A methionine in a surface loop marked the binding site on the target, a fumarylacetoacetase-like C-terminal domain-containing protein from Rhodobacterales. A proline-rich loop and a stretch rich in basic residues completed the site. All structures and outcomes below came from a computational model and remain unverified by experiment.

Target sequence: MNIGSFLHRDQALYGVFNGETVAPASPGLIAQYPTLRDLLDAEKSEALKGSVNLSATIPIAEITFQPPIPNPRKIICVGMNYPKPYPVDGVAPPSPEHIILFGKEIETLVGHGATLEVPRGTPADSFDYEGEIAVVIGKTARHVTPVQAMDHVLGYAPFNDGSVREWQKHSIYAGKNFANSGSWGPWIATANDLPPVEDLHLTVTLNGETLQSAYGQEMIFSLPEQIAYASSLFTLYPGDVIATGSPDGTGGSRVPKRYLRAHDVLTISIQGIGTLSNAVS

Starting 71-residue minibinder: GRRRRRLRRFLRGIGSGRYFEYLVNILEKLLKKNPNLTRDEAKEYMEKFVDEDYTFEFELTFNEMFRILKQ

Co-folded model of the target and the binder:
């Protein structure tokens, strides 16, 4: 099931996506659970299968996509979670000894089809993409073990961890939290309808050129490890987002460097889920 | 040696100590082959080996790593 949030004629809705249409949640369901997060908090996501109005489907061309959960309690990102090639002397850099975890503010993320905002001034000179598999929490997790962790997953979505590399030298927070610099969507594909996360294929293109390609099995810290770790710090609530790391091929890692520029088109695809697409302003 | 003990002491408490020992090894080789490099030239060279998620820690530590290795 592909679920997400959108605007139609300025009304905030959520529903089930199928090809080029979306079936909105019924007026009764939205009256009780005004946002998709409210539905997830009540553990009623399965109610969407019976509560959508198939006779009232809306063409995707008529909607504005939002982030699939526009109001998560938190957005957590994992850094340095994929192996990097080492072109000098054939020795790879060591993996991190501990999970690198940082947060992104809600204001940093736009939905599918929206414009990524080029930062004003010199931050524009190092504006970069990171394609990632995002994981959405479907059931409250606190102090869960890795064995228990996957029971708490709702599903997955493409994610762009938009970055300003020169500001990362100030702090991770400064480089990762420019307004409208990243995105995720178009929707969440529920995990029950997909292969294991290890088999998911992430692909990033810029103006049609493939710049990143990796499978979830390449993660250094597995998704169960990430969920267990994060749940030991605080409660993971339904609708919380974990961006699970980006593979090799970011613009800043390339020779020559290839940062985002106005009029670029970035896509991030996960096989079996969908394609997140954003123009750069 | 003495320089390595000073470097380990300086880098103690960085949660990525193995990664920074890896960077120190690269910098030491660079300076051995190129003893006349300026600090800024060495820093620019080293930046291609620094993971984007460690750039803040690199900014905090590079000047001292360079100073210790040049002694």
């Amino acid at each position: 099931m592909n679920i997400g949030s959108f605007l139609h004629r300025d009304q905030a809705l959520y529903g089930v996506f199928n090809g080029e249409t979306v079936a909105p949640a019924s007026p009764g369901l939205i009256a009780q659970y005004p946002t998709l997060r409210d539905l997830l908090d009540a553990e009623k996501s399965e109610a969407l299968k019976g509560s959508v109005n198939l006779s009232a489907t809306i063409p995707i061309a008529e909607i504005t996509f939002q982030p699939p959960i526009p109001n998560p309690r938190k957005i957590i990102c994992v850094g340095m979670n994929y192996p990097k090639p080492y072109p000098v002397d054939g020795v790879a850099p060591p993996s991190p000894e501990h999970i690198i975890l940082f947060g992104k503010e809600i204001e940093t993320l736009v939905g599918h089809g929206a414009t990524l905002e080029v930062p004003r001034g010199t931050p524009a000179d190092s504006f970069d993409y990171e394609g990632e598999i995002a994981v959405v929490i479907g059931k409250t997790a606190r102090h869960v073990t890795p064995v228990q962790a996957m029971d708490h997953v709702l599903g997955y979505a493409p994610f762009n961890d938009g970055s300003v590399r020169e500001w990362q030298k100030h702090s991770i927070y400064a480089g990762k939290n420019f307004a409208n610099s990243g995105s995720w969507g178009p929707w969440i594909a529920t995990a029950n309808d997909l292969p294991p996360v290890e088999d998911l294929h992430l692909t990033v293109t810029l103006n049609g050129e493939t710049l990143q390609s990796a499978y979830g099995q390449e993660m250094i810290f597995s998704l169960p490890e990430q969920i267990a770790y994060a749940s030991s710090l605080f409660t993971l609530y339904p609708g919380d987002v974990i961006a699970t790391g980006s593979p090799d091929g970011t613009g800043g890692s390339r020779v020559p460097k290839r940062y985002l520029r106005a009029h670029d088109v970035l896509t991030i695809s996960i096989q079996g889920i969908g394609t997140l697409s954003n123009a750069v302003s | 040696g003495r320089r390595r003990r000073r470097l380990r002491r300086f880098l103690r408490g960085i949660g990525s100590g193995r990664y920074f020992e890896y960077l120190v090894n690269i910098l030491e080789k660079l300076l051995k082959k190129n003893p006349n490099l300026t600090r800024d030239e060495a820093k620019e060279y080293m930046e291609k080996f620094v993971d984007e998620d460690y750039t803040f820690e690199f900014e905090l530590t590079f000047n001292e790593m360079f100073r210790i290795l040049k002694q």

Mutations were made only in the binder. Each candidate was compared with its parent, the best design up to that point.

## Candidate 1

In E47→R + E52→D + Y54→N + E59→D, the original glutamates 47 and 59 met target K169, while loop residues E52 and Y54 met target R165 and M80, respectively. Predicted binding trailed the parent's by far, and no reliable complex emerged. Placing arginine opposite K169 may have turned attraction into repulsion, although any of the mutations could have contributed.

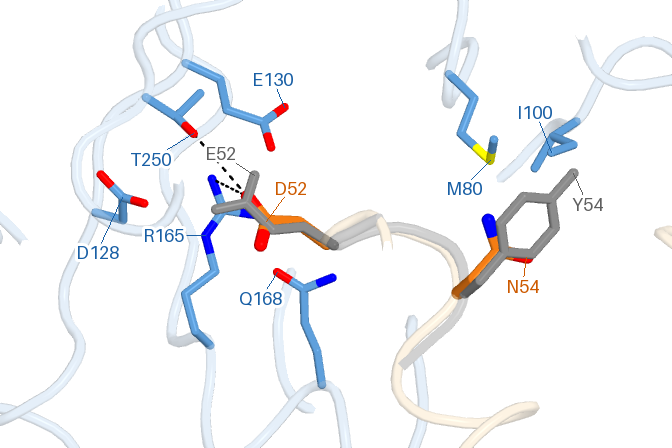
Binder E52→D and Y54→N near target M80, I100 and R165, with old side chains gray, new ones orange and target residues blue. The close-ups each come from a single predicted structure, whose polar contacts are dashed; a bond that most other predictions lack is treated as absent in the text.

## Candidate 2

G17→R + Y22→F + F56→L + E59→Q altered helices 2 and 4, whose original residues contacted target E97, Y86/P93/P94, H170/S171 and K169, respectively. There was reason to expect weaker binding. Position 17 lost its backbone hydrogen bond, F22 moved from Y86 toward P87, V91 and A92, and L56 traded S171 for K169. No single cause could be isolated.

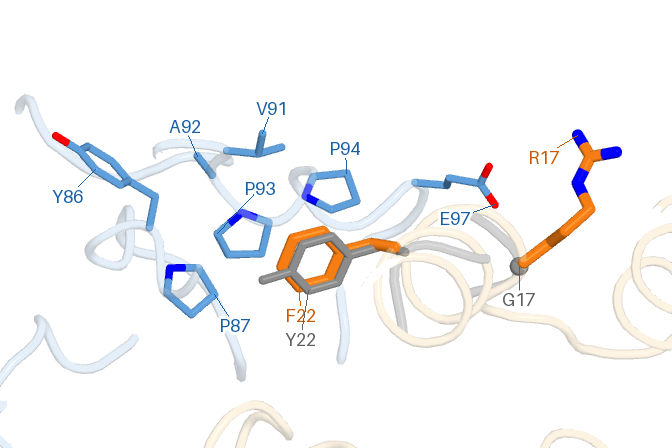
Binder Y22→F and G17→R near target Y86, P93, P94 and E97.

## Candidate 3

F49→Y added a hydroxyl to a helix 3 ring lying against target Y86 and V88. The binder bearing it performed like the parent in the model. Y49 instead touched P87 and hydrogen-bonded to D89, apparently an even exchange.

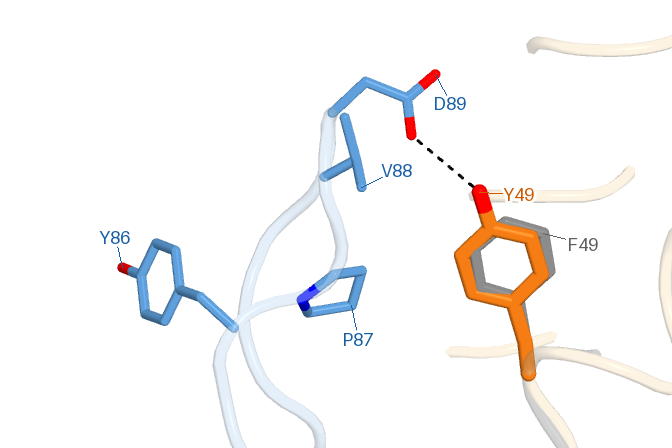
Binder F49→Y beside target Y86, P87, V88 and D89.

## Candidate 4

I26→A + E47→Q + E52→K + E59→G replaced an isoleucine with no steady target contact and the glutamates facing target K169 and R165. Computationally, this binder compared very unfavorably with the parent and could not be placed with confidence. Removing acids and adding a lysine probably suited the basic patch poorly, and glycine may have loosened helix 4.

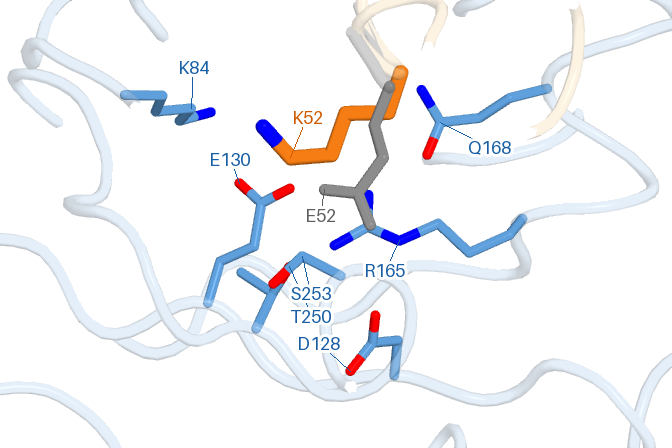
Binder E52→K near target D128, E130, R165 and Q168.

## Candidate 5

D53→M + Y54→W changed adjacent loop residues: D53 hydrogen-bonded to the backbone of target M80, and Y54 rested on M80 and I100. Against the parent, the variant lost heavily on predicted affinity, and its binding mode was uncertain. Methionine could not replace the carboxylate's hydrogen bonding, and tryptophan may have been too bulky.

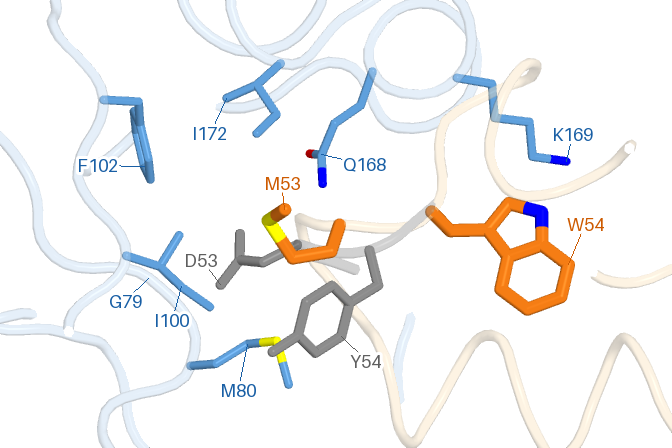
Binder D53→M and Y54→W near target G79, M80 and I100.

## Candidate 6

Y22→V + E47→D shortened the residue covering target Y86, P93 and P94 and the one paired with target K169. The computed effect was to weaken binding greatly, leaving no dependable complex. Valine, which is small and poorly suited to helices, may have left the prolines uncovered, and aspartate may have fallen short of K169.

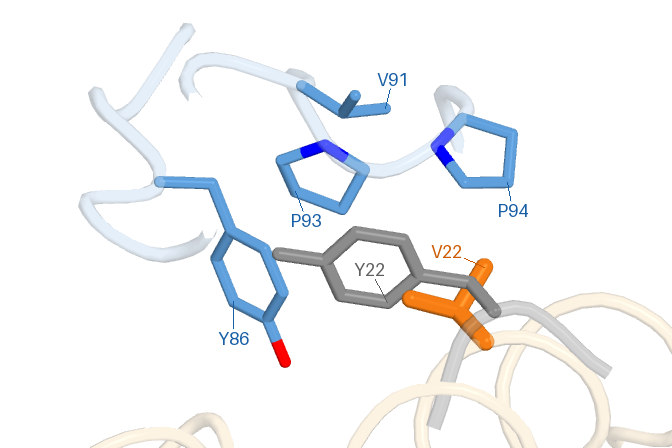
Binder Y22→V beside target Y86, V91, P93 and P94.

## Candidate 7

Y54→L put an aliphatic side chain in place of the ring against target M80 and I100. Predicted binding far surpassed the parent's, and the mutation was carried forward. L54 kept only M80, while binder F49 gained target P87 and binder D53 lost target G79. These contacts did not explain so large a gain, but a compact hydrophobic residue may have seated the loop better against the methionine.

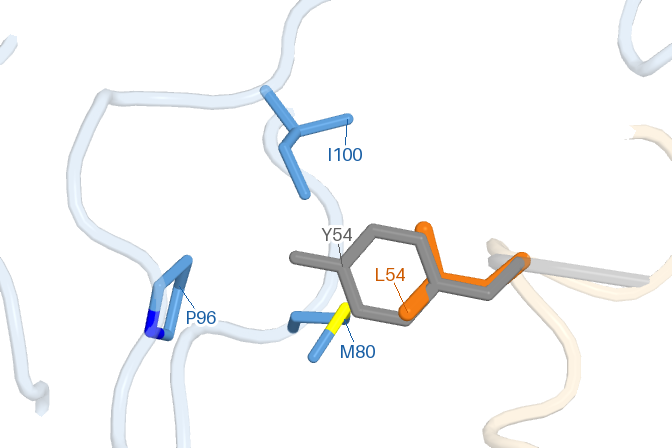
Binder Y54→L near target M80, P96 and I100.

## Candidate 8

S16→D + Y22→W + T55→A + E59→Q followed. In the parent, S16 grazed target E97, Y22 lay along V91 to P94, T55 brushed Q168 and K169, and E59 touched K169. Binding was expected to be neither stronger nor weaker, so the parent was kept. D16 hydrogen-bonded to the E97 backbone, W22 to that of V91 and A92, and A55 settled against Q168 and K169. Losing the charge at position 59 may have offset these additions.

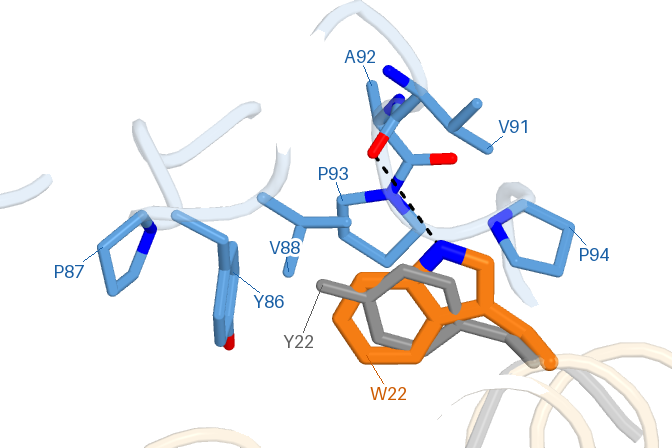
Binder Y22→W with target Y86, V88 and V91 to P94.

## Candidate 9

Y22→L + E47→D + F49→M + E52→F removed rings from the target's proline-rich loop and altered the salt-bridge partners of target K169 and R165. The resulting binder was predicted to underperform the parent badly, and the model found no convincing arrangement. Several anchors were probably disturbed at once.

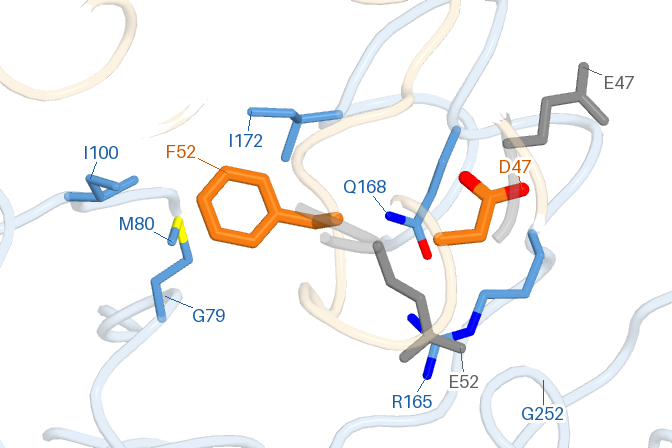
Binder E52→F and E47→D, with target M80, R165, Q168 and I172.

## Candidate 10

In G15→Y + Y22→W + D51→L + E52→D, the original residues grazed target E97/H98, covered V91 to P94, touched M80 and paired with R165, respectively. Computed binding compared very unfavorably with the parent's. Yet Y15 reached I99 and I100, L51 added K84 and Y86, and D52 kept its salt bridge. Binder R18, Y19 and F49 lost target P94, M80 and P87, respectively, suggesting that the new bulk displaced existing packing.

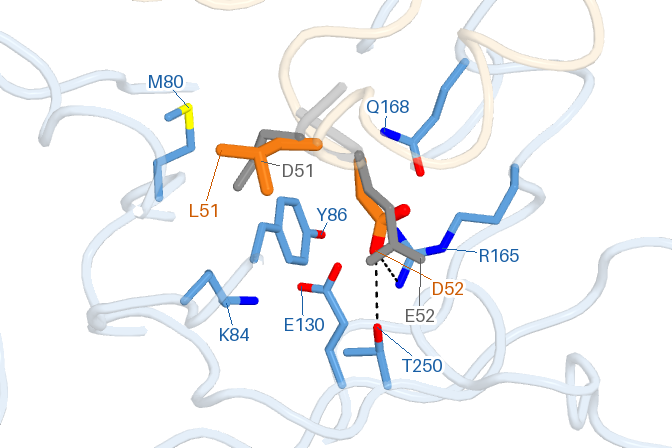
Binder E52→D and D51→L near target M80, K84, Y86 and R165.

## Candidate 11

S16→E + Y22→W + E52→P + F56→Y replaced residues lying near target E97, along V91 to P94, against R165, and on K169 to S171, respectively. The variant won on predicted affinity and became the parent. E16 hydrogen-bonded to the backbone of E97 and H98, and W22 to that of V91 and A92, while Y56 kept H170 and S171. Binder K29 paired with target D89.

P52 gave up the R165 salt bridge but retained packing there and a backbone hydrogen bond to Q168. Proline may have stiffened the loop while removing a charge close to target D128 and E130, though no mutation could be credited individually.

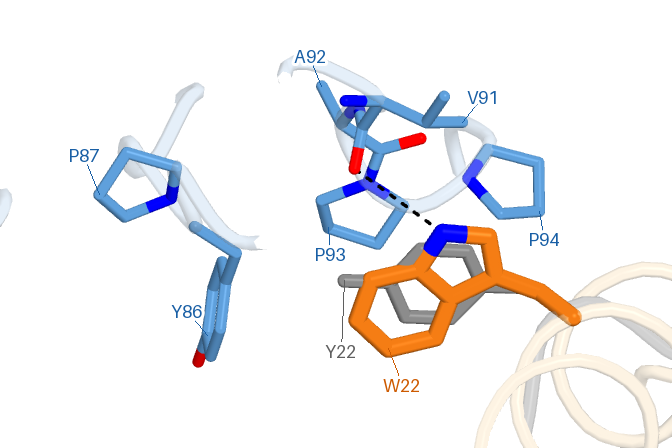
Binder Y22→W alongside target Y86 and V91 to P94.

## Candidate 12

K48→E reversed a helix 3 charge that made only glancing contact with target Y86. It left predicted binding essentially as it was. E48 merely skimmed P87, consistent with a peripheral position. Binder F49 regained target P87, while K29 lost its salt bridge.

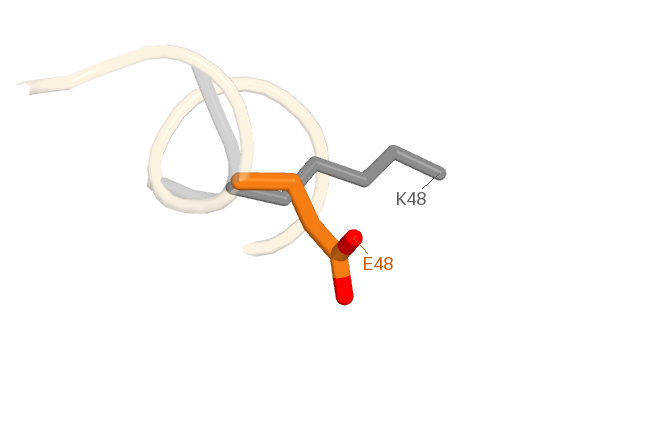
Binder K48→E, with no target residue close enough to be drawn.

## Candidate 13

Y56→A removed the ring resting on target H170 and S171. Modelled binding resembled the parent's, and Y56 was retained. A56 hardly reached the target, while binder T55 moved onto target K169. The ring therefore seemed to contribute little.

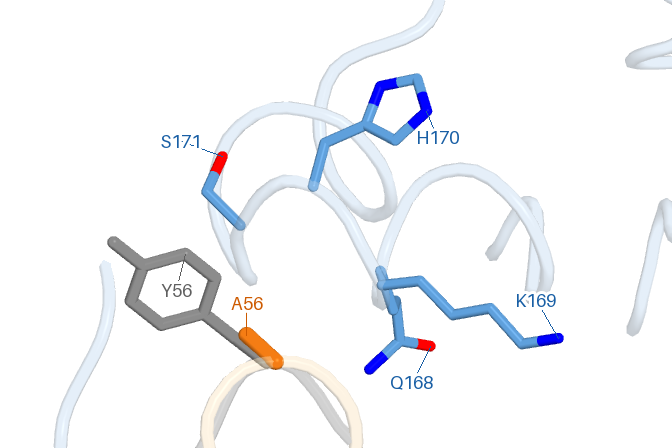
Binder Y56→A near target Q168 to S171.

## Candidate 14

E16→Q + W22→A + D53→Y + T55→S affected residues that hydrogen-bonded to target E97/H98, V91/A92, M80/Q168 and Q168, respectively. D53 also formed a salt bridge with target K176. Weaker binding was expected. Q16 and S55 kept their hydrogen bonds, and Y53 made new ones to E130, D161 and K176, but A22 scarcely touched the proline-rich loop. Loss of the indole or of the carboxylate at 53 plausibly outweighed the additions.

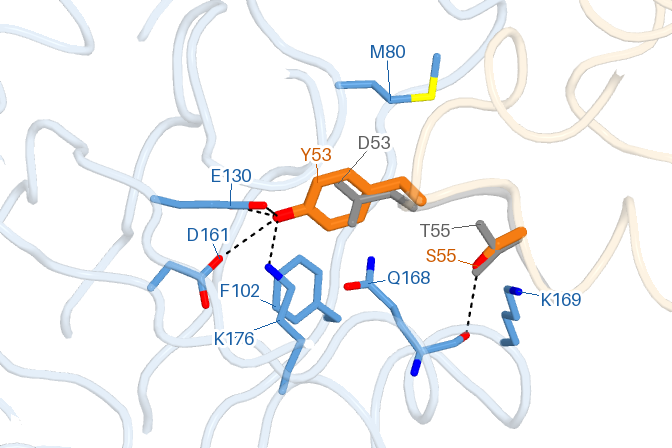
Binder D53→Y and T55→S near target M80, E130, D161, Q168 and K176.

## Candidate 15

D53→G deleted the side chain linking target Q168, K176 and the M80 backbone. The binder bearing it fell far below the parent in the model. G53 made only marginal contacts. The aspartate's polar network thus appeared valuable despite the nearby target E130, although glycine's flexibility may also have hurt.

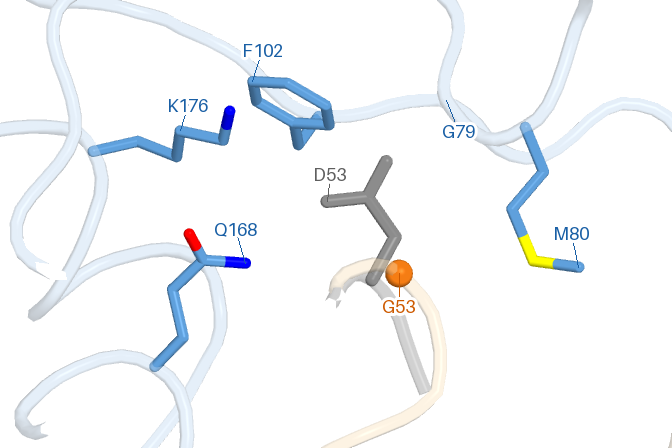
Binder D53→G near target M80, Q168 and K176.

## Candidate 16

G17→R + T55→A changed residues hydrogen-bonded to target E97 and Q168, respectively. Computationally, this binder compared favorably with the parent, and both mutations were carried forward. R17 kept the backbone hydrogen bond, A55 exchanged its Q168 bond for packing on K169, and binder Y56 also reached K169. Both new residues favor helices, which may have helped. Each had earlier appeared in a candidate that did not improve, so the benefit probably depended on context.

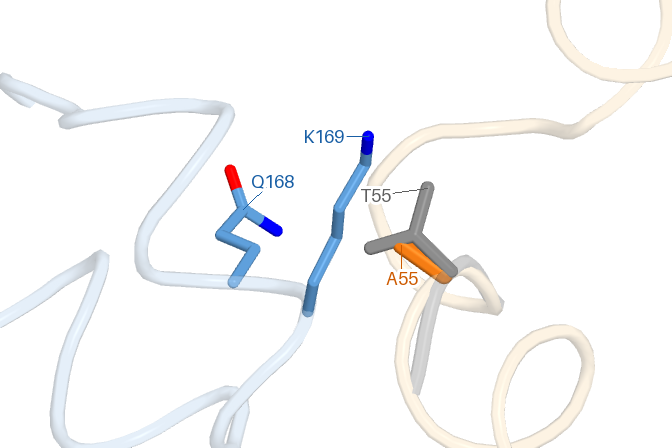
Binder T55→A beside target Q168 and K169.

## Candidate 17

E16→D + R18→Y + F49→L + D53→N replaced residues contacting target P96 to H98, P94/E97, V88 and M80/Q168/K176, respectively. Against the parent, the variant lost by a wide margin on predicted affinity. Binder positions 15 to 18 shed their hydrogen bonds to target E97 and H98, and L49 nearly lost V88. N53 kept none of the aspartate's polar contacts. Two polar networks thus appeared to fail together.

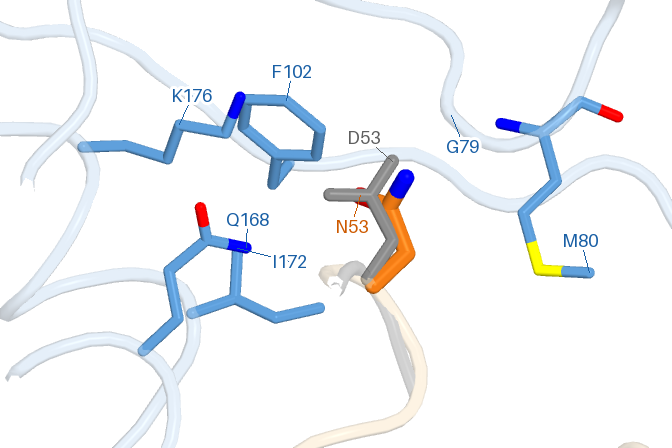
Binder D53→N near target G79, M80, Q168 and K176.

## Final design and requirements of the site

Candidate 16 was the best overall, with a confidently modelled interface and predicted binding far better than that of the starting design. It carried S16→E + G17→R + Y22→W + E52→P + Y54→L + T55→A + F56→Y.

Final sequence: GRRRRRLRRFLRGIGERRYFEWLVNILEKLLKKNPNLTRDEAKEYMEKFVDPDLAYEFELTFNEMFRILKQ

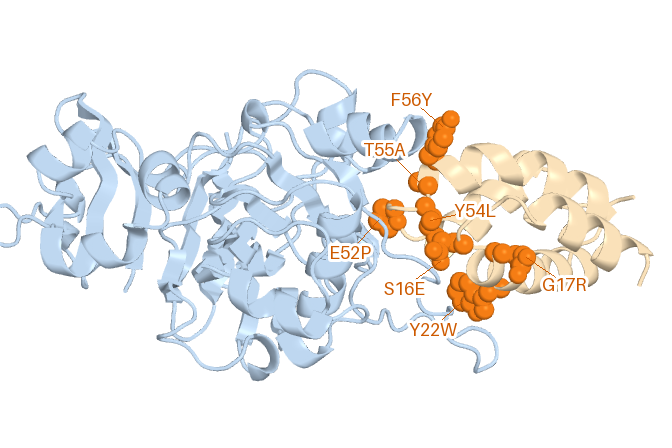
The final complex, with the target pale blue, the binder pale orange and side chains that differ from the start shown as orange spheres.

The clearest preferences in the predictions, each isolated by a single mutation, lay around target M80. They favored leucine over tyrosine at binder position 54, and aspartate at 53 to link the M80 backbone with target Q168 and K176. Every candidate that replaced D53 fared worse.

Evidence from combined mutations favored a large aromatic residue at binder 22, with tryptophan able both to cover the target's prolines and to hydrogen-bond to the adjacent backbone. Binder Y19 and F49 supplied further aromatic packing. The best models also had binder residues 15 to 18 hydrogen-bonded to target E97 and H98, proline at 52 against target R165, and glutamate at 47 paired with target K169. Binder positions 48 and 56 appeared tolerant.

The predictions argued against replacing D53, shrinking residue 22 to an aliphatic side chain, or altering E47, although the last two were tried only alongside other mutations. Additional contacts alone did not reliably improve predicted binding, particularly when existing ones were displaced.